# Tuning a minibinder for a GerAC-like domain

The target is a spore germination GerAC-like C-terminal domain-containing protein from an Oscillospiraceae bacterium.

Target sequence: MVLTKSKTKIKTSVVNGRPNFDIFVSCVADCTETSKIMNETFTPEVAENIKTASEKAVRKNIDETIKKCFTEFNKDPFGFDKRVKRADAEYYKAESGDWQSALQKAQYSITVTVKLRRAGDENMVPHS

Starting minibinder: SSSSFFASSRRGRRVLRRILRELEEYYERPSEERAERLARLAIEEGEKGEAPEFLILFLEAVAAGGISREQIRRAIKGIRRALRRAR

Co-folded model of the target and the binder:
């Protein structure tokens, strides 16, 4: 895991008879201990490249994990069934007897935001 | 500083030497296989939570092709210095 502080928000709905998940991940990477060893490496350009690469990598990892949840029995670290039950109890009741089949029809989007916190930066920490 | 604590432990030095080796191999002959090794190393060490976060993020960025060859070279030199000073 590259990121020590993260928060995930999942907006859940049922659209056209299919579960829909809009997934927002915000992460803070603590780079305030930029050692003398790495000072010359940690330029604004490198920081932006790390941010962009990290966002892409986290998105890919989440995408792969979700695809496994939708195709493999009993693998649901995000609790999608509970989320759909809360969002649309009637739909959940109708589909609970074959929940894996319903989940395989689901749609999702993933938005990842990474903030690099450096020495002297603001006290703002990504929060969602 | 807290970064010196990682380099001062036997486990931390072992991890730094492995990171150094993988970065050196990638630097000398970039390839998809070597990038994948860097990415796996970053995941493995990131899950342990012992290595400095910046270093883990750097490895992932290198694996994704987001870090220049010159910046990789500087990181290699920096890690070598850290290992020399931890003895």
């Amino acid at each position: 895991m590259v990121l020590t502080k993260s928060k995930t928000k999942i907006k859940t709905s049922v659209v056209n008879g299919r579960p829909n998940f809009d997934i927002f991940v915000s992460c803070v990477a603590d780079c305030t201990e930029t050692s003398k060893i790495m000072n010359e490496t940690f330029t604004p350009e490198v920081a932006e490249n790390i941010k962009t690469a990290s966002e892409k990598a986290v998105r890919k990892n989440i995408d792969e994990t979700i695809k496994k949840c939708f195709t493999e029995f009993n693998k649901d670290p995000f609790g999608f069934d509970k989320r759909v039950k809360r969002a649309d109890a009637e739909y959940y009741k109708a589909e609970s007897g074959d929940w894996q089949s319903a989940l395989q029809k689901a749609q999702y989007s993933i938005t990842v935001t990474v903030k690099l916190r450096r020495a002297g930066d603001e006290n703002m920490v990504p929060h969602s | 500083s807290s970064s010196s604590f990682f380099a001062s432990s036997r486990r931390g030095r072992r991890v730094l030497r492995r990171i150094l080796r993988e970065l050196e191999e990638y630097y000398e002959r970039p390839s998809e296989e070597r990038a994948e090794r860097l990415a796996r190393l970053a995941i493995e060490e990131g899950e342990k939570g012992e290595a400095p976060e910046f270093l883990i993020l750097f490895l992932e960025a290198v694996a994704a092709g987001g870090i220049s060859r010159e910046q990789i070279r500087r990181a290699i030199k920096g890690i070598r210095r850290a290992l020399r000073r931890a003895r």

Every structure and every effect on binding described here is computed rather than measured.

## Helix 4 and the edges of the site

Could the binder mutations Phe54Tyr/Gly66Ala weaken the interaction with the target? Unlikely; they are predicted to strengthen it, and this variant becomes the baseline. In helix 4, Phe54 lies against the target's Cys31, Met38, Phe42 and Ile50, while Tyr54 keeps Cys31 and Met38. In the following loop, Ala66 only grazes target Asn49 and Ala53, where the glycine backbone hydrogen-bonds to Asn49. The binder also shifts, and its Glu53 loses a hydrogen bond to target Thr4. These losses do not explain the gain, and neither mutation can be credited alone.

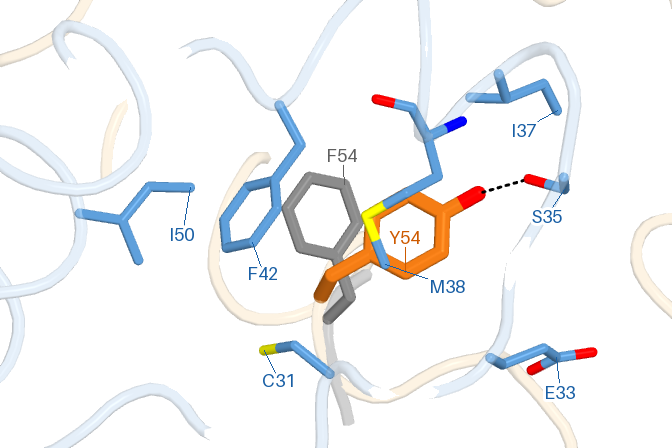
Phe54Tyr near target Cys31, Met38, Phe42 and Ile50, with the old side chain gray, the new one orange and target residues blue. These views use one predicted model apiece and draw its polar contacts as dashes; the text counts only contacts that most of the models share.

What does Glu60Trp/Arg85Tyr do to affinity? Predicted affinity falls sharply, so the baseline stands. Glu60 only brushes target Met1, and Arg85 target Lys36. With aromatic rings replacing both charges, the binder cannot be placed reliably, and we cannot tell which mutation is responsible.

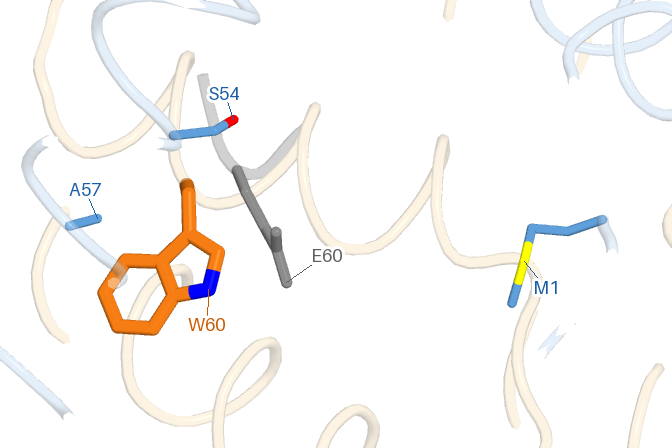
Glu60Trp beside target Met1, Ser54 and Ala57.

Could Gly46Ala give the binder a tighter hold? No, the modelled hold stays similar, and glycine remains. The added methyl in helix 3 turns a glancing touch on target Val2 into nonpolar packing, apparently too small a gain to matter.

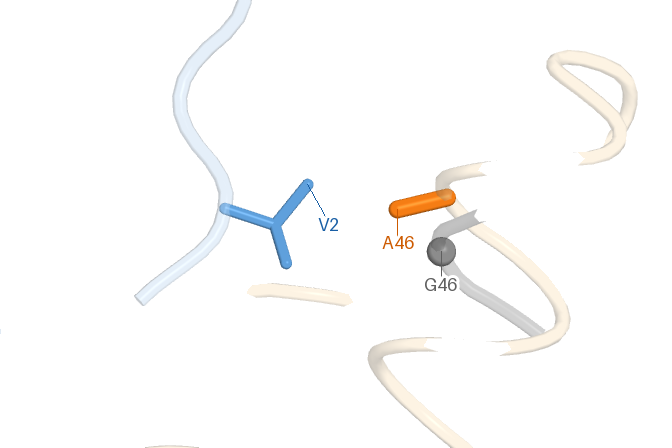
Gly46Ala next to target Val2.

Would you say Ser3Tyr pushes affinity up or down? Far down, in the prediction, so we keep serine. Ser3, in helix 1, hardly reaches target Glu33, and the variant has no dependable placement. A bulky ring may not fit here, though that faint contact cannot establish the cause.

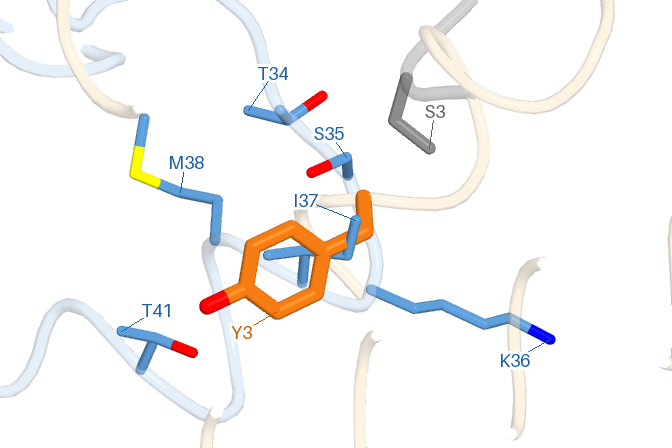
Ser3Tyr overlaid on the baseline pose, near target Thr34, Ser35, Ile37 and Met38.

Could Arg85Thr weaken the interaction? Unlikely; it is expected to stay similar, and the baseline is unchanged. The shorter threonine in helix 5 gives up a marginal contact with target Lys36 and finds no steady partner. That meeting of two positive side chains probably contributes little.

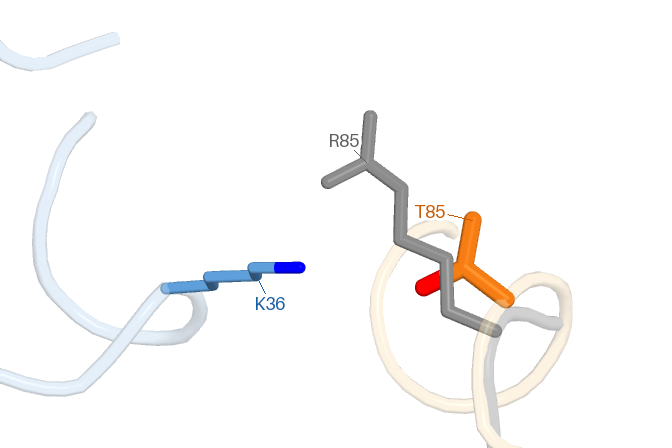
Arg85Thr beside target Lys36.

## The central patch and the loop after helix 4

How does Phe58Arg affect affinity? Computed affinity drops steeply, and phenylalanine stays. From helix 4, Phe58 rests on target Thr41, Val46 and Ile50, while the arginine variant finds no convincing position. The likely difficulty is burying a charge against a largely nonpolar surface.

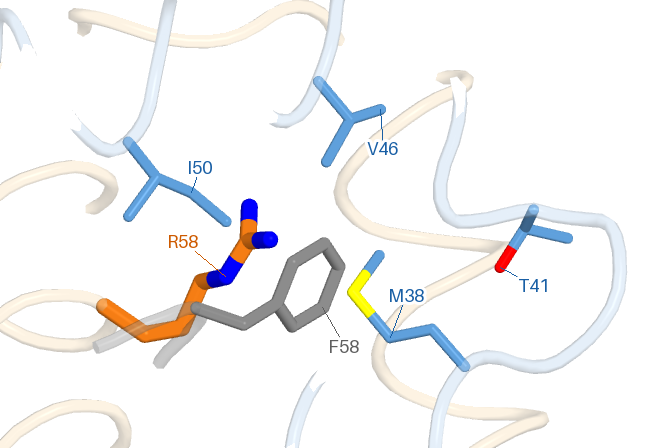
Phe58Arg among target Met38, Thr41, Val46 and Ile50.

Could Glu53Ala tighten the hold? Yes, a tighter hold is predicted, and Ala53 joins the baseline. Glu53, also in helix 4, lies against target Asp30 and hydrogen-bonds to its backbone; alanine instead packs against target Val2. Removing a negative charge from beside an aspartate may be worth more than the hydrogen bond it costs.

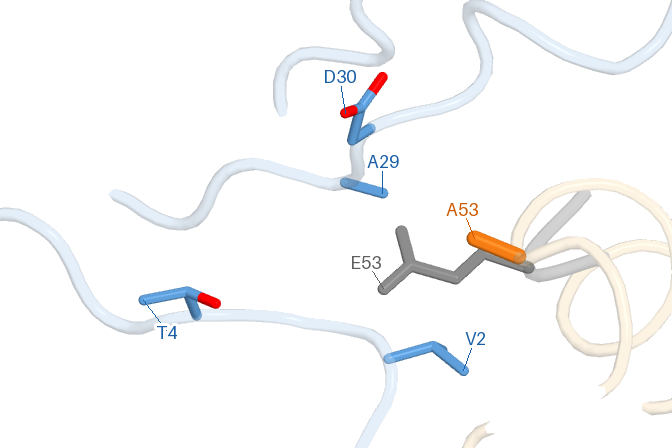
Glu53Ala with target Val2, Thr4, Ala29 and Asp30.

Which way do you think Leu57Val moves affinity? Down, by a large predicted margin, so leucine is retained. Leu57 reaches from helix 4 to target Val2, Leu3 and Ile50, and with valine no reliable complex emerges. Although still hydrophobic, valine is shorter and less suited to a helix, so it may fail to span this patch.

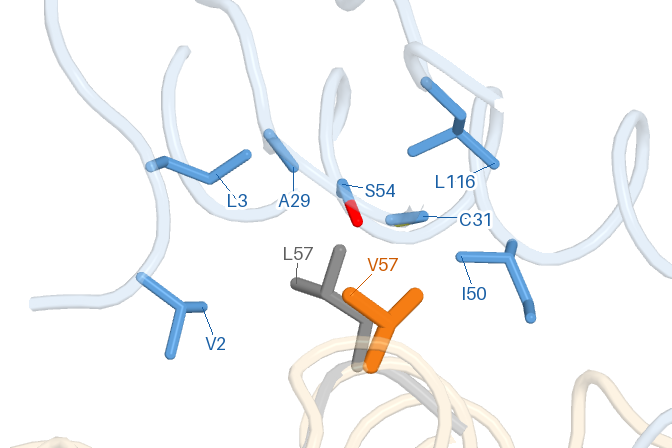
Leu57Val overlaid on the baseline pose, near target Val2, Leu3, Ile50 and Leu116.

Might Ile67Glu weaken the interaction? Yes, the modelled interaction is much weaker, and the variant is dropped. Ile67, in the loop, only skims target Val46, Asn49 and Ile50, yet glutamate leaves the binder's position uncertain. Such light contacts hardly explain the loss; perhaps a charge is poorly tolerated beside nonpolar residues, or isoleucine supports the loop itself.

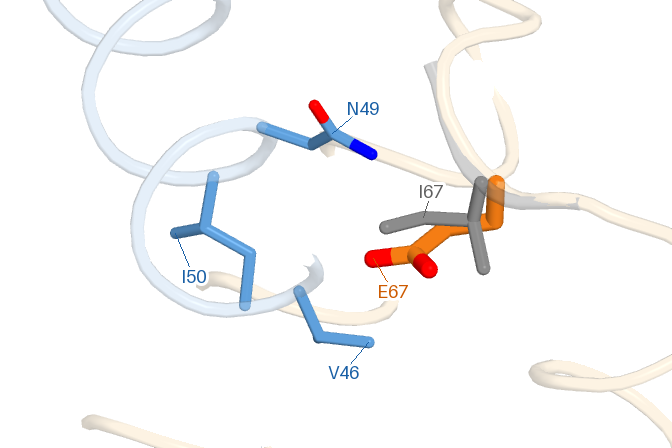
Ile67Glu overlaid on the baseline pose, beside target Val46, Asn49 and Ile50.

What is the effect of Leu57Trp? Predicted affinity decreases greatly, and the baseline keeps leucine. Its packing with target Val2, Leu3 and Ile50 gives way to a complex with no trustworthy arrangement. Taken with the valine variant, this suggests that size and shape matter here as well as hydrophobicity.

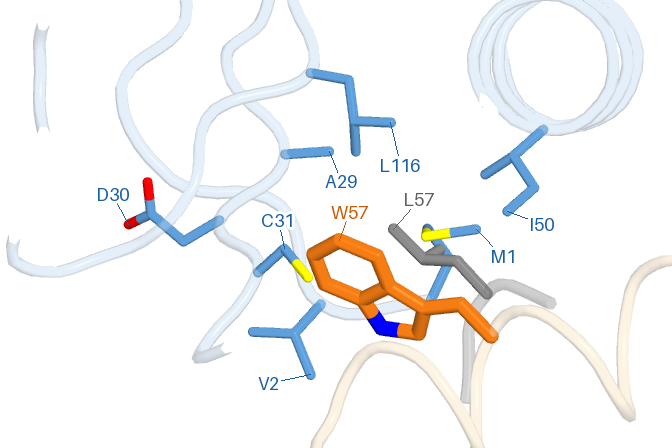
Leu57Trp among target Val2, Ala29, Cys31, Ile50 and Leu116.

Could Ala66Gly/Gln71Lys give a firmer grip? No, the computed grip is far looser, and neither mutation is kept. In the present baseline, the Ala66 backbone hydrogen-bonds to target Asn49, and Gln71 in helix 5 leans on target Val46. The variant cannot be positioned with confidence. Because Gly66 makes the same bond in the starting design, suspicion falls on lysine, although this pair cannot prove it.

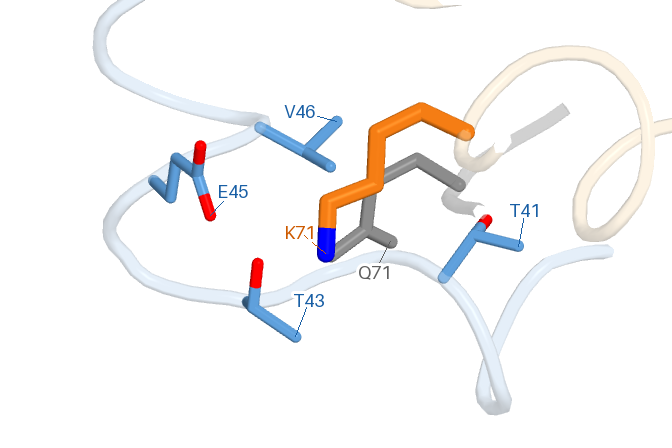
Gln71Lys near target Thr41, Thr43, Glu45 and Val46.

Does Gln71Phe, in your view, raise or lower affinity? It is predicted to lower it severely, so glutamine remains. A ring might seem a natural partner for target Val46, which Gln71 touches, but the variant has no well-defined placement. This spot may need a slimmer, neutral polar side chain.

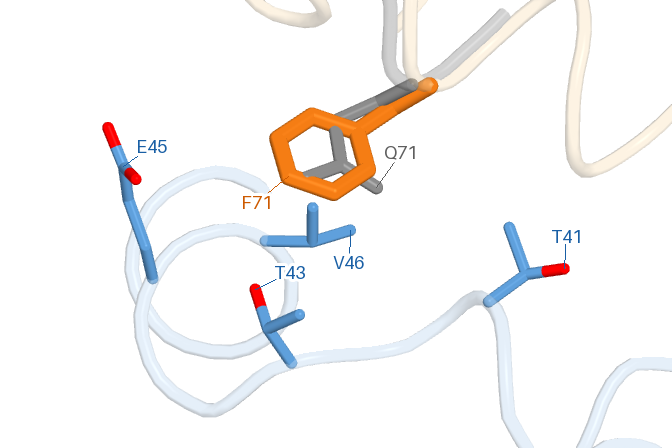
Gln71Phe near target Thr41, Thr43, Glu45 and Val46.

Could Tyr54Gln weaken binding? Probably not; predicted binding stays similar, and we continue with tyrosine. In this baseline, Tyr54 contacts target Cys31, Thr34, Met38, Phe42 and Ile50 and hydrogen-bonds to the Thr41 backbone. Glutamine keeps only Cys31 and Phe42. New contacts elsewhere may compensate: binder Phe58 reaches target Phe42, and binder Gln71 hydrogen-bonds to target Asn49.

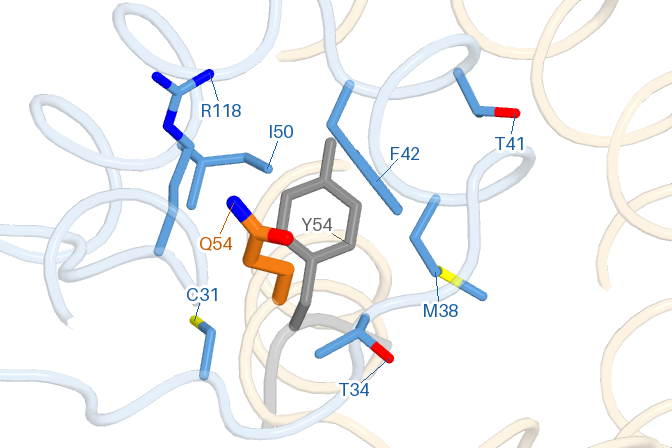
Tyr54Gln among target Cys31, Met38, Thr41, Phe42 and Ile50.

## Helix 5 and its neighbors

What happens to affinity with Ala66Glu/Arg81Lys? Nothing discernible in the prediction, so the baseline stands. Glu66 keeps the backbone bond to target Asn49, packs against target Ala53 and forms a salt bridge with target Lys56. In helix 5, Lys81 trades arginine's salt bridge with target Glu40 for contact with target Ile37. Binder Gln71 also gains a hydrogen bond to Asn49, while binder Leu57 loses target Leu3. Gains and losses plausibly cancel.

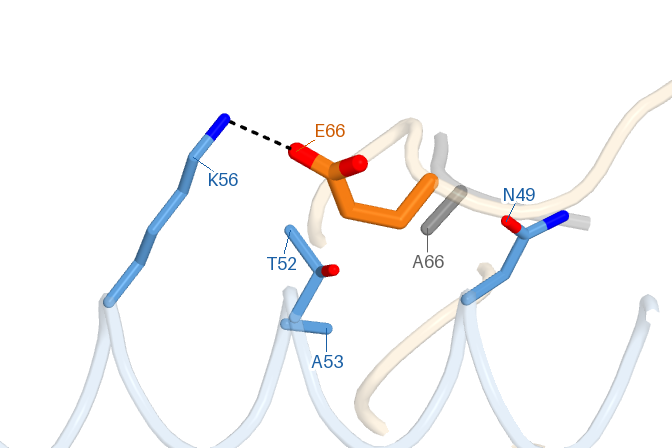
Ala66Glu with target Asn49, Thr52, Ala53 and Lys56.

Could Lys77Asn tighten the hold? No, the expected hold is much the same, and lysine stays. Lys77 in helix 5 scarcely meets target Glu40, and asparagine makes no lasting contact. These opposite charges seem too loosely paired to count.

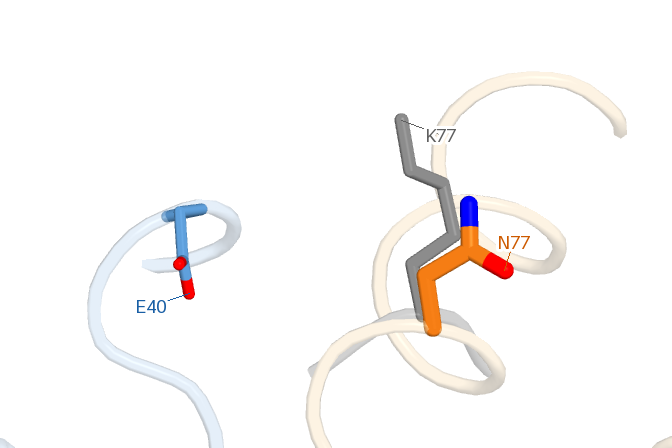
Lys77Asn beside target Glu40.

Would you expect Ile79Leu to move affinity up or down? Neither, the prediction suggests, and isoleucine is kept. Leucine loses the faint touch on target Ile37. Meanwhile, binder Tyr54 exchanges target Met38 and the Thr41 backbone bond for packing and a hydrogen bond with target Arg118, and binder Phe58 gains target Phe42. The rearrangement appears to be an even trade.

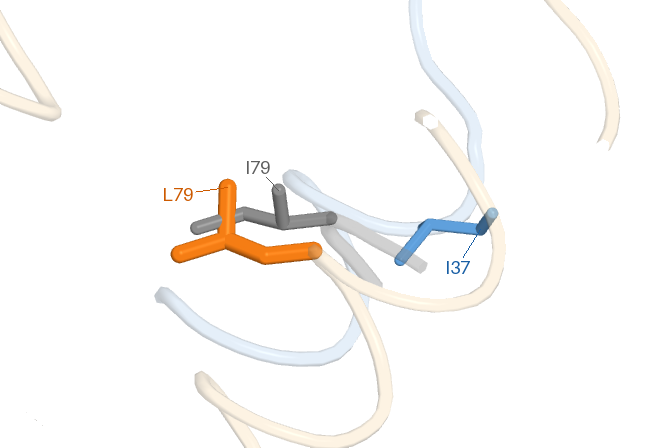
Ile79Leu next to target Ile37.

Could Gly78Ala weaken the interaction? Unlikely; it is predicted to strengthen it, and Ala78 enters the baseline. Glycine only grazes target Ile37 and Glu40, whereas alanine nestles against both. The methyl probably fills a small gap and may steady helix 5. Binder Tyr54 gains a hydrogen bond to target Thr41 and binder Ile79 settles on Ile37, although binder Ala53 and Leu55 lose target Val2 and Met38, respectively.

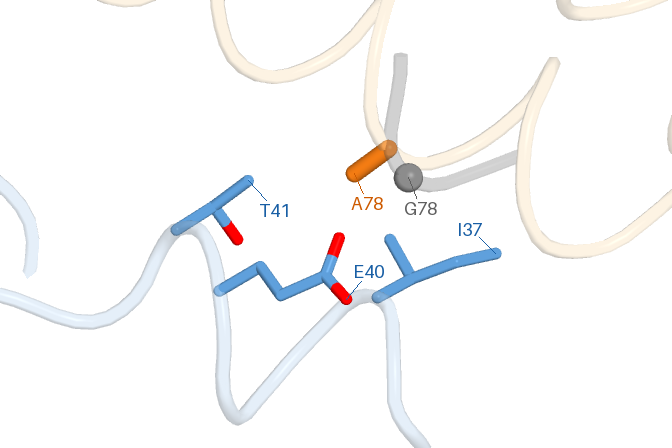
Gly78Ala with target Ile37, Glu40 and Thr41.

## The amino termini of both chains

How does Ser1Ala/Leu57Tyr change affinity? Computed affinity decreases, and neither mutation is adopted. Ser1 has no steady partner, while Ala1 brushes target Lys36. Tyr57 keeps target Val2 and Ile50, loses Leu3, adds Met1, Ala29, Cys31 and Leu116, and hydrogen-bonds to the Val2 backbone. Binder Ser3 and Glu60 gain target Ser35 and Met1, respectively. However, binder Leu16, Ile56 and Phe58 lose their respective packing with target Ile37, Val2 and Ile50. The larger ring may win its contacts at its neighbors' expense, though its effect is not isolated.

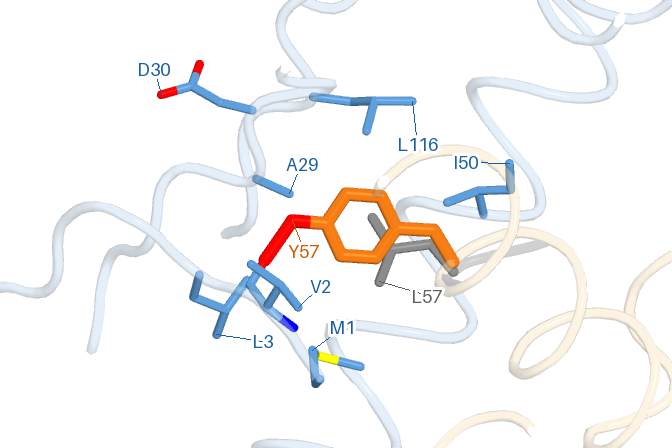
Leu57Tyr among target Met1, Val2, Leu3, Ala29, Ile50 and Leu116.

## The whole interface

The best design carries Glu53Ala/Phe54Tyr/Gly66Ala/Gly78Ala. Its interface is modelled with confidence, and its predicted binding is far better than the starting design's.

Final sequence: SSSSFFASSRRGRRVLRRILRELEEYYERPSEERAERLARLAIEEGEKGEAPAYLILFLEAVAAGAISREQIRRAIKAIRRALRRAR

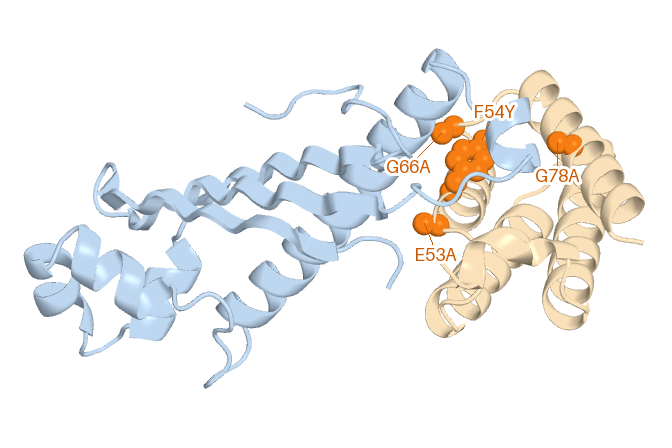
The final complex, with the target pale blue, the binder pale orange and side chains that differ from the start as orange spheres.

So what does this target want? The predictions favor a nonpolar face on helix 4, with binder Ile56, Leu57, Phe58 and Ala61 covering target Val2, Leu3, Val46 and Ile50. Leucine fares best of the residues tried at 57. Binder Tyr54 adds packing around target Cys31, Met38 and Phe42, although glutamine does about as well. At binder position 53, alanine is preferred to an acid beside target Asp30.

Around target Ile37, the favored design gathers the nonpolar Leu16, Ala78, Ile79 and Ala82, with alanine preferred to glycine at 78. Its Arg81 pairs with target Glu40, its backbone at 66 bonds to target Asn49, and its Gln71 rests on target Val46.

The predictions argue against arginine at binder position 58, glutamate at 67, valine or tryptophan at 57, and the aromatic rings tried at 3 and 71. They favor small, well-fitting adjustments that preserve the nonpolar center, and extra contacts alone are no guarantee of a gain.